Interviewer: The site on this Pseudomonas tetratricopeptide repeat protein mixes greasy helical surface with charged side chains and polar loops. How does a minibinder cover the first without stranding the others away from water?

The target sequence is MSESDFRDIKRQLIRYLSSGLDEKAVDYFKERSHSLSESTFAECLGDICFYQRDFAQAIKHYEVATQLAPGQVIARYLFLAGVSNERASNYVEAFKYYQAAIEAEPSFVDTYLELGAMLVKVGDLEGALQCYEDAIEIEPADLASHESLASILAELRRRTPEKYADKYSASKATVEKMRRSGKSTPSNRHAAW

The starting binder is PPYRNGKLSRLYERYLARRDDEDEEEDDEAFNRILEAIADGELDDFDDDEEDFERLMRLYRRR

Co-folded model of the target and the binder:
């Protein structure tokens, strides 16, 4: 199987999974599984588990994939490794993993949100601001990203009002507008494991 | 590097530029202990100038 064939299969599988079309995703995977290497088969199983929020099983499948192909880079695995290290207070390792995950998949919003939250914890509000701005650029309708941005800007405005006051006011107005529309997304992206 | 505008990324890049392989694990542990102390509220925020960073690194390497 060529790399471009696997990339197309993975892209379509992720489209089904991220759209909540779990049955279509599994059917599509079954139809294509005979053409996958053992490593890419394991990676796809990991992706299915990831979007079902079974992160413990996702990690197990991703570990099988990387054991079978040690040079394989899996953004969602790097993301989960970042979260695991952060929960253990291994902030340096978590930072390394989150950056590697962003480099592997720049459009994976969850990484920016978790990295931003970690940067708040360790007092890097300007870095967190960048993370949430990038997350909003990728998913403009994600209420959690806008709420996080407004919260960071509230503190940055207190420290440097001439720089952040207008941004803060705009972010607050955006959050209020989104809350009134009733369209919000749950923000519990990392709780399952 | 994707996050160059924040204090952590600047300190981390400075840290990486001065590291050698022999002390890598001890330095990583010290840097982690600084970050954990900030996260726990036991250490106030710090300036990102090199002199304060080096002072903190020396302090936290001891344990």
């Amino acid at each position: 199987m060529s790399e471009s064939d696997f990339r197309d299969i993975k892209r379509q599988l992720i489209r089904y999974l991220s759209s909540g079309l779990d049955e279509k995703a599994v059917d599509y995977f079954k139809e294509r599984s005979h053409s996958l290497s053992e490593s890419t088969f394991a990676e796809c199983l990991g992706d299915i588990c990831f979007y079902q929020r079974d992160f413990a099983q996702a990690i197990k499948h991703y570990e099988v994939a990387t054991q079978l192909a040690p040079g394989q880079v899996i953004a969602r695995y790097l993301f989960l490794a970042g979260v695991s290290n952060e929960r253990a207070s291994n902030y340096v390792e978590a930072f390394k993993y989150y950056q590697a995950a962003i480099e592997a998949e720049p459009s994976f919003v969850d990484t920016y949100l978790e990295l931003g939250a970690m940067l708040v914890k360790v007092g890097d509000l300007e870095g967190a601001l960048q993370c949430y701005e990038d997350a909003i650029e990728i998913e403009p309708a994600d209420l959690a990203s806008h709420e996080s941005l407004a919260s960071i800007l509230a503190e940055l405005r207190r420290r440097t009002p001439e720089k952040y006051a207008d941004k803060y006011s705009a972010s607050k107005a955006t959050v209020e507008k989104m809350r009134r529309s009733g369209k919000s997304t749950p923000s519990n992206r990392h709780a399952a494991w | 590097p994707p996050y160059r505008n924040g204090k952590l990324s600047r300190l981390y890049e400075r840290y990486l530029a001065r590291r050698d392989d022999e002390d890598e694990e001890e330095d990583d542990e010290a840097f982690n202990r600084i970050l954990e102390a900030i996260a726990d509220g036991e250490l106030d925020d710090f300036d990102d100038d090199e002199e304060d960073f080096e002072r903190l690194m020396r302090l936290y390497r001891r344990r």

Designer: That is the question for each replacement. All structures and binding outcomes here are computed, not measured. The binder has 63 residues, so any higher number belongs to the target. Each mutant is compared with the template, the best design so far.

Interviewer: Binder E36, in the second helix, rests on target S89, while loop residue F46 has no stable contact. Does E36R/F46I sacrifice binding strength?

Designer: No, predicted strength improves, and this becomes the template. R36 lies against S89 and Y91 and hydrogen-bonds to N90 and the S89 backbone. I46 finds no lasting partner, and binder D45 loses its salt bridge to R159. Arginine's reach and hydrogen-bond donors may suit that target loop, though neither replacement is isolated.

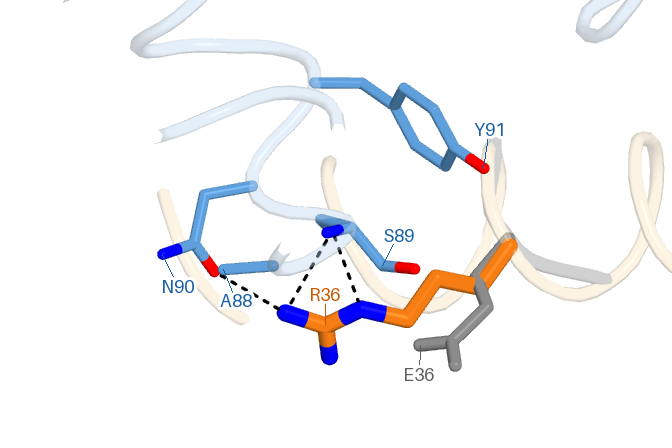
E36R beside target S89, N90 and Y91, with the old side chain gray, the new one orange and target residues blue. These views use one predicted model apiece and draw its polar contacts as dashes; only those that persist from model to model count as bonds in the text.

Interviewer: L8, in the first helix, contacts target F95, L119 and D124, and R36 holds the S89 loop. Is it true that L8N/R36Y would leave binding unaffected?

Designer: No, predicted binding drops sharply, and the model cannot place the binder reliably. Asparagine puts a polar group against greasy surface, and tyrosine cannot copy arginine's hydrogen bonding. Either could be responsible.

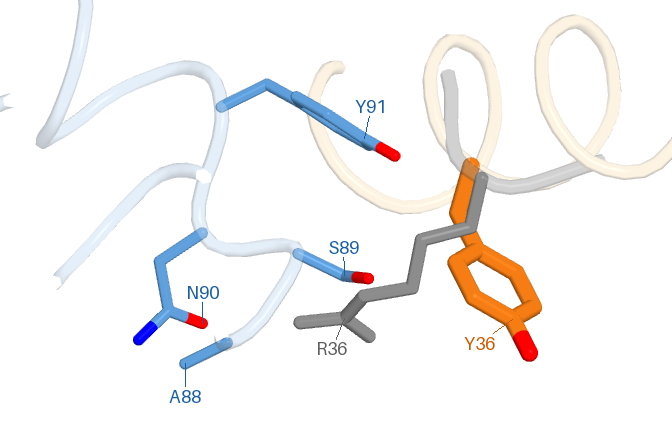
R36Y near target S89, N90 and Y91.

Interviewer: Y3, in the opening loop, lies on target L115, Q130 and C131. Tell me whether Y3H affects binding.

Designer: It doesn't appear to in the prediction, so the template stays. H3 makes no consistent contact and binder P2 leaves Q99 and E103, while the D45 salt bridge returns. Those tyrosine contacts seem dispensable here.

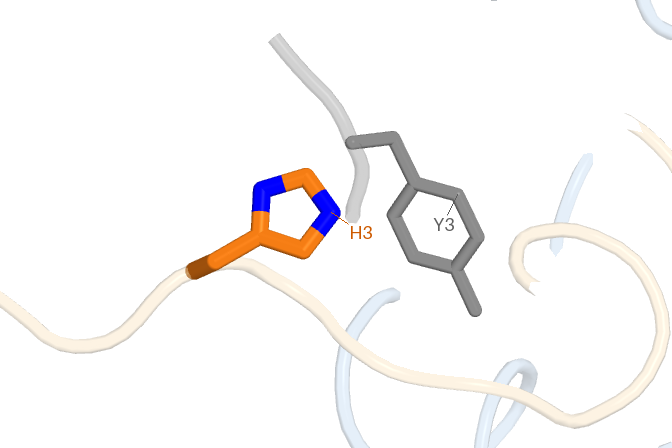
Y3H, with the old binder overlaid on the new pose and no target residue close enough to draw.

Interviewer: Loop residue N5 grazes target Q130, and K7, in the first helix, hydrogen-bonds through its backbone to D124. Would N5L/K7R be a gain or a loss?

Designer: Neither, by prediction, and the pair isn't kept. L5 reaches F95, R7 retains the backbone bond, and the D45 salt bridge forms, but P2 loses its contacts. Gains and losses may cancel.

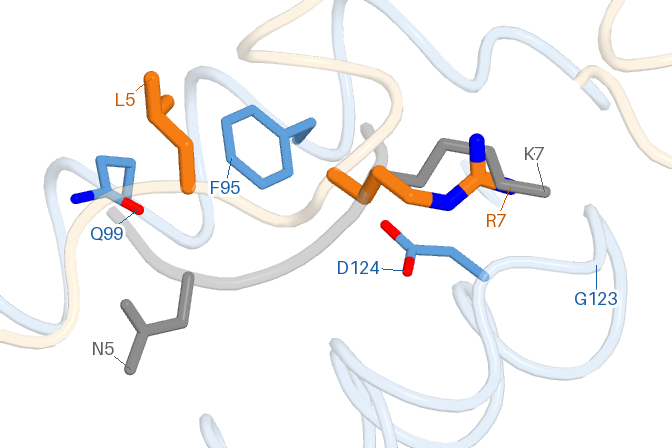
N5L/K7R near target F95, Q99, G123 and D124, with the old binder overlaid on the new pose.

Interviewer: P2 sits against target Q99, I102 and E103, whereas R14, in the first helix, has no regular partner. Does P2A/R14Y strengthen the binder's hold?

Designer: Yes, predicted binding strengthens greatly, giving a new template. A2 only brushes Q130 and D134, and Y14 has no stable contact. Y3 shifts from Q130 and C131 toward Q99, and D45 pairs with R159. These contacts don't explain so large a gain.

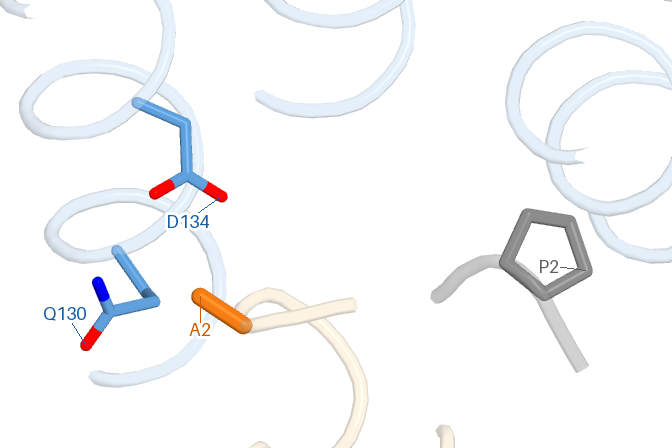
P2A near target Q130 and D134, with the old binder overlaid on the new pose.

Interviewer: Y12, in the first helix, covers target V92, F95 and Q99. L35, in the second, meets Y91 and V122. Should Y12F/L35F be avoided?

Designer: Yes, predicted binding falls steeply, with no trustworthy pose. The missing hydroxyl at 12 could matter, or a rigid ring at 35 may not fit where leucine does.

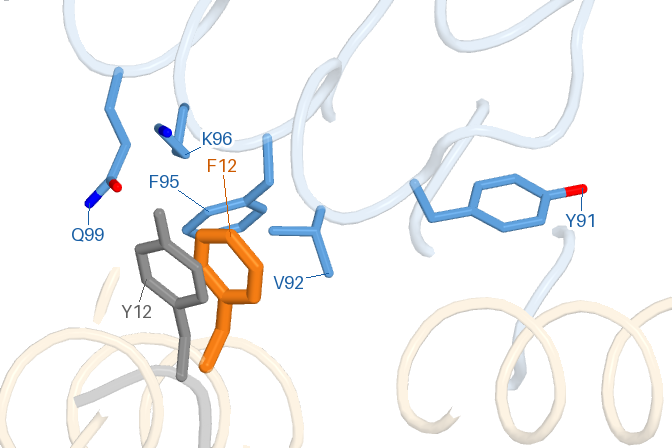
Y12F among target Y91, V92, F95, K96 and Q99.

Interviewer: Back to K7 and its backbone bond with target D124. Does K7P sacrifice binding strength?

Designer: No, predicted strength is preserved, and the template is unchanged. Proline has no amide hydrogen to donate and simply rests against D124. Neither that bond nor the positive charge looks essential.

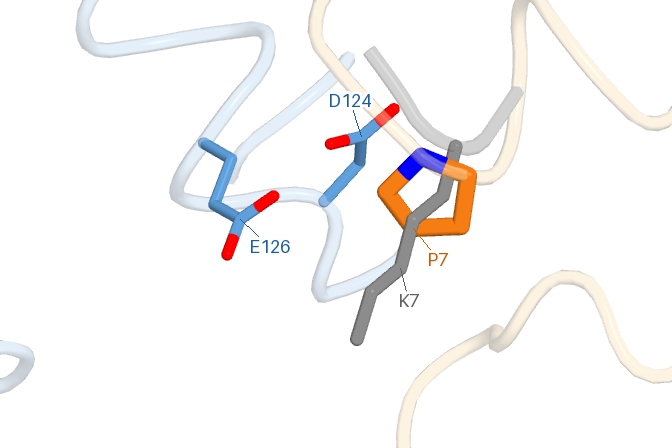
K7P beside target D124 and E126.

Interviewer: In the current template, I46 touches target V122 and D124 and shares a backbone hydrogen bond with V122. Is it true that I46E would leave binding unaffected?

Designer: No, predicted binding drops a long way. E46 forms a salt bridge with R159 but gives up V122 and D124. An exposed ion pair probably cannot repay the lost packing and backbone bond, and acidic D124 may repel the glutamate.

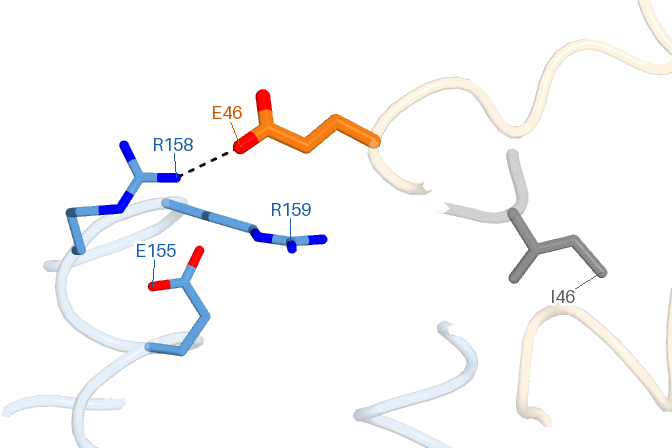
I46E near target E155, R158 and R159, with the old binder overlaid on the new pose.

Interviewer: L35 lies against target Y91 and V122, and loop residue D45 touches G123 and pairs with R159. Tell me whether L35H/D45W affects binding.

Designer: It seems to: predicted binding weakens. H35 keeps the same neighbours, but W45 makes only glancing contact and the salt bridge is gone. The binder shifts, taking L8 off L119. The lost charge or the more polar residue at 35 could be to blame.

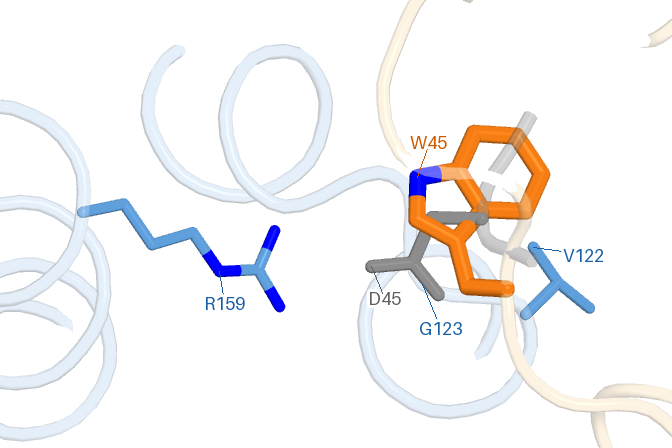
D45W near target V122, G123 and R159.

Interviewer: D28, in the second helix, sits close to target E93, another acid. Would D28L be a gain or a loss?

Designer: A predicted gain, and it joins the template. L28 settles against V92 and E93. This single replacement probably helps twice, removing charge repulsion and adding nonpolar contact.

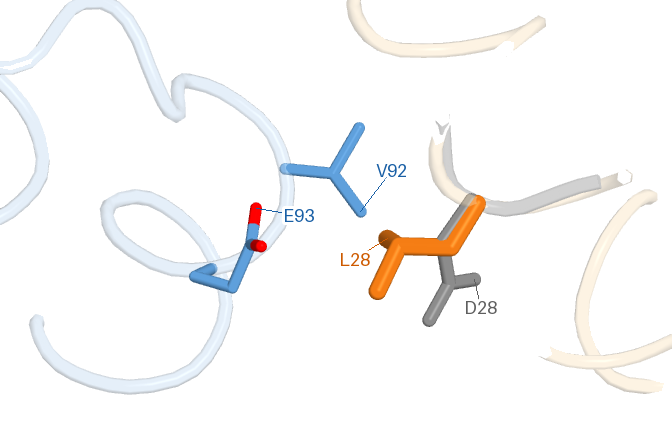
D28L beside target V92 and E93.

Interviewer: Y12 still covers target V92, F95 and Q99, and L35 still meets Y91 and V122. Does Y12F/L35R strengthen the hold?

Designer: No, predicted binding gets much weaker. The binder adopts another pose, with F12 on F95 and L119 and R35 paired with D124. A charge may be unwelcome in leucine's nonpolar spot, but Y12F prevents a clean attribution.

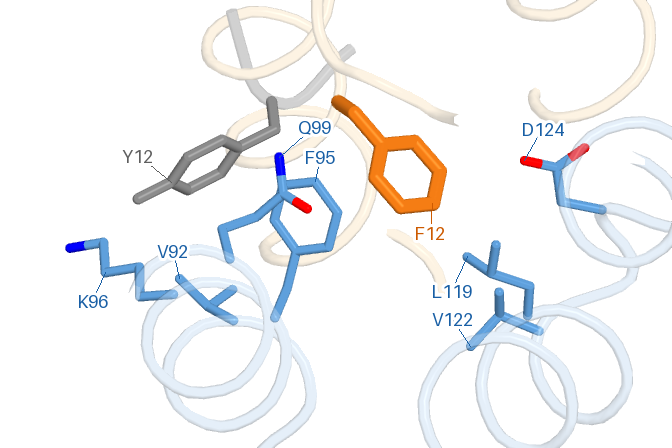
Y12F with target V92, F95, K96, Q99, L119, V122 and D124.

Interviewer: Take Y12 alone, with those same contacts. Should Y12Q be avoided?

Designer: Yes, predicted binding drops heavily, and no reliable pose emerges. Glutamine can hydrogen-bond but lacks a broad ring, so aromatic packing over V92 and F95 likely matters. Whether the ring alone suffices is unresolved, since Y12F always came with a change at 35.

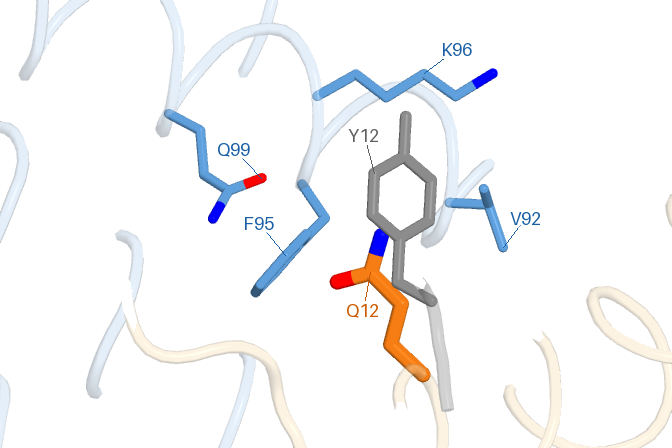
Y12Q near target V92, F95, K96 and Q99.

Interviewer: F31, in the second helix, leans on target V92, a turn from L35 on Y91 and V122. Does F31H/L35R sacrifice binding strength?

Designer: Yes, a great deal in the prediction, and the binder's placement becomes uncertain. Both replacements make a greasy face more polar, which plausibly spoils its fit, though their shares can't be separated.

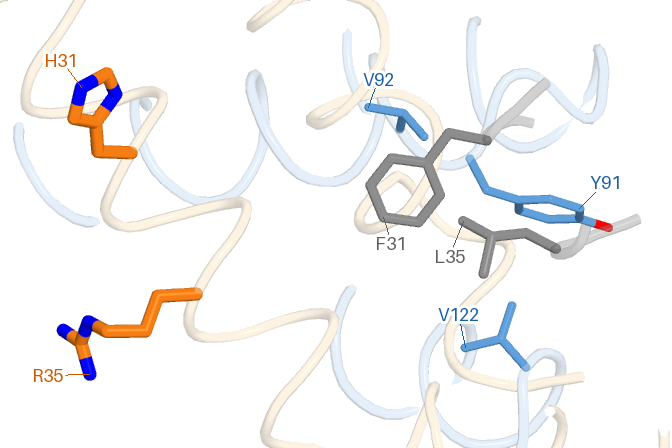
F31H/L35R near target Y91, V92 and V122, with the mutant laid onto the earlier pose.

Interviewer: N32, on that helix, touches target N90 and V92 and hydrogen-bonds to E93 and the backbone of Y91 and V92. Is it true that N32M would leave binding unaffected?

Designer: No, predicted binding drops sharply. M32 lies along N90 through E93 but makes none of those bonds, and L28 loses E93. Methionine probably covers backbone groups without satisfying them, as asparagine's small amide could.

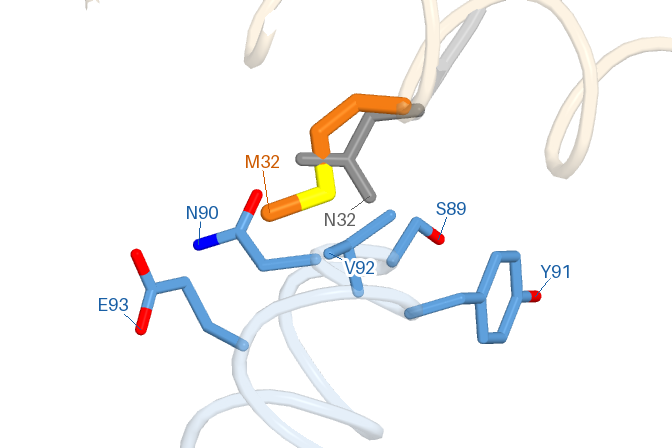
N32M against target S89, N90, Y91, V92 and E93.

Interviewer: A39, further along the helix, contacts target Y91 and K121, while I46 touches D124 and bonds to the V122 backbone. Tell me whether A39I/I46G affects binding.

Designer: It seems to: predicted binding weakens. I39 adds contact with V122, but G46 disengages and the D45 salt bridge disappears. Glycine may loosen the loop, although crowding at 39 is also possible.

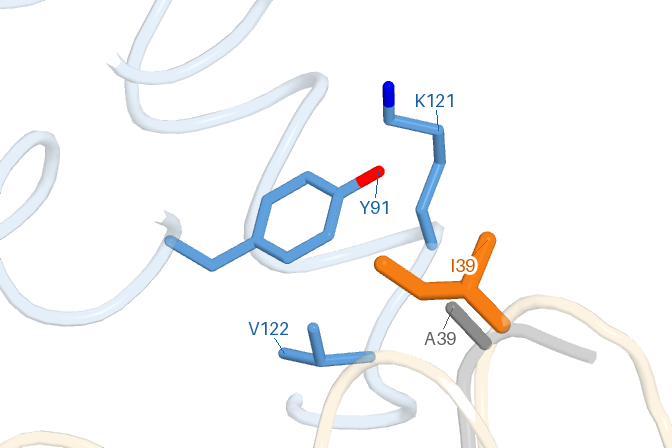
A39I beside target Y91, K121 and V122.

Interviewer: R4, in the opening loop, has no lasting contact with the target. Would R4Y be a gain or a loss?

Designer: Neither, by prediction, so it isn't carried forward. Y4 nestles among F95, L115, L119, G127 and C131 and hydrogen-bonds to D124, but Y3 loses Q99 and L115. One tyrosine seems to displace the other.

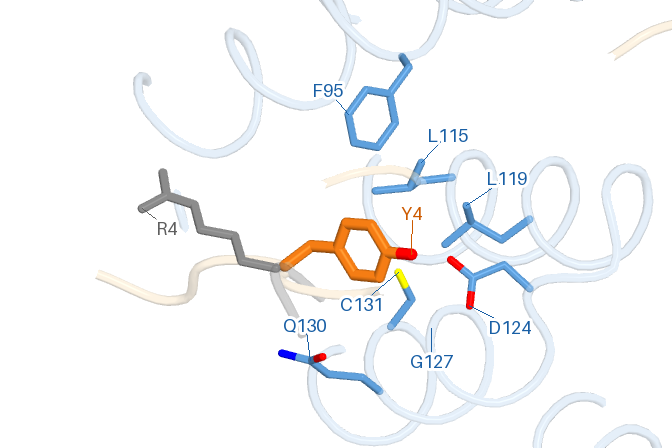
R4Y among target F95, L115, L119, D124, G127, Q130 and C131.

Interviewer: R36 engages target S89, N90 and Y91, and A39 touches Y91 and K121. Does R36A/A39G strengthen the hold?

Designer: No, predicted binding gets weaker. A36 merely skims Y91, and G39 hardly reaches K121. Lost hydrogen bonds and packing probably contribute, and glycine may also destabilize the helix.

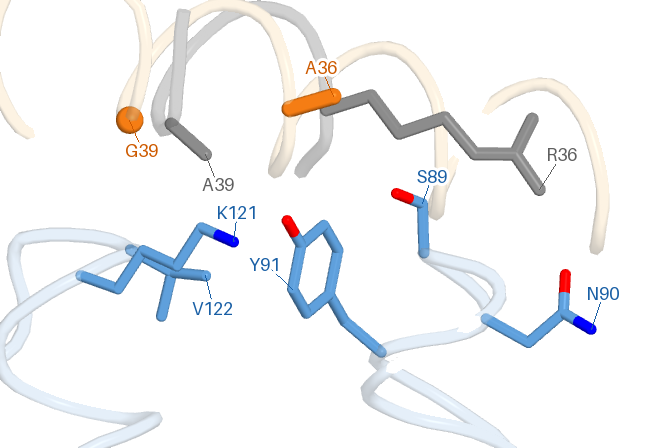
R36A/A39G near target S89, N90, Y91, K121 and V122.

Interviewer: Which design comes out best?

Designer: The one carrying P2A/R14Y/D28L/E36R/F46I. It is predicted to bind far better than the start, with a confidently modelled interface.

Its sequence is PAYRNGKLSRLYEYYLARRDDEDEEEDLEAFNRILRAIADGELDDIDDDEEDFERLMRLYRRR

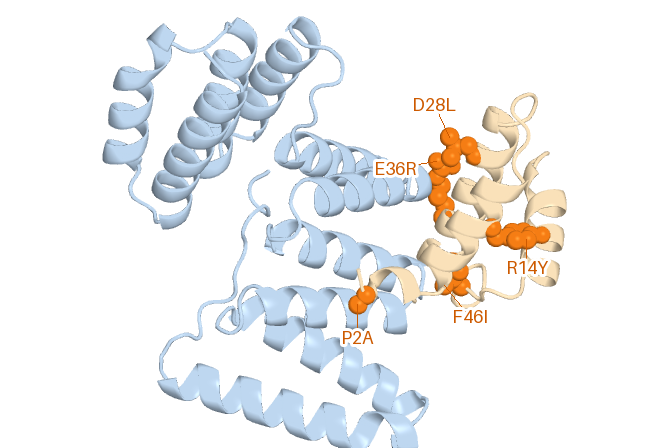
The final complex, with the target pale blue, the binder pale orange and side chains differing from the start as orange spheres.

Interviewer: What does this target want from a binder?

Designer: The predictions favor nonpolar cover for target Y91, V92, F95, L119 and V122, supplied by binder L8, Y12, F31 and L35. The direct evidence is for tyrosine at 12, as the others changed only in pairs. Next to target E93, they favor leucine over aspartate at 28.

Along target S89 to E93, they favor hydrogen-bonding side chains: asparagine at 32 and, less certainly, arginine at 36. Isoleucine suits position 46 near V122, and aspartate at 45 can pair with R159. Binder positions 3, 4, 5 and 7 look tolerant, while A2 and Y14 are worth keeping together despite their unexplained benefit.

The predictions argue against polar residues on the greasy face, against trading N32's hydrogen bonds for bulk, and against a new salt bridge that costs existing packing.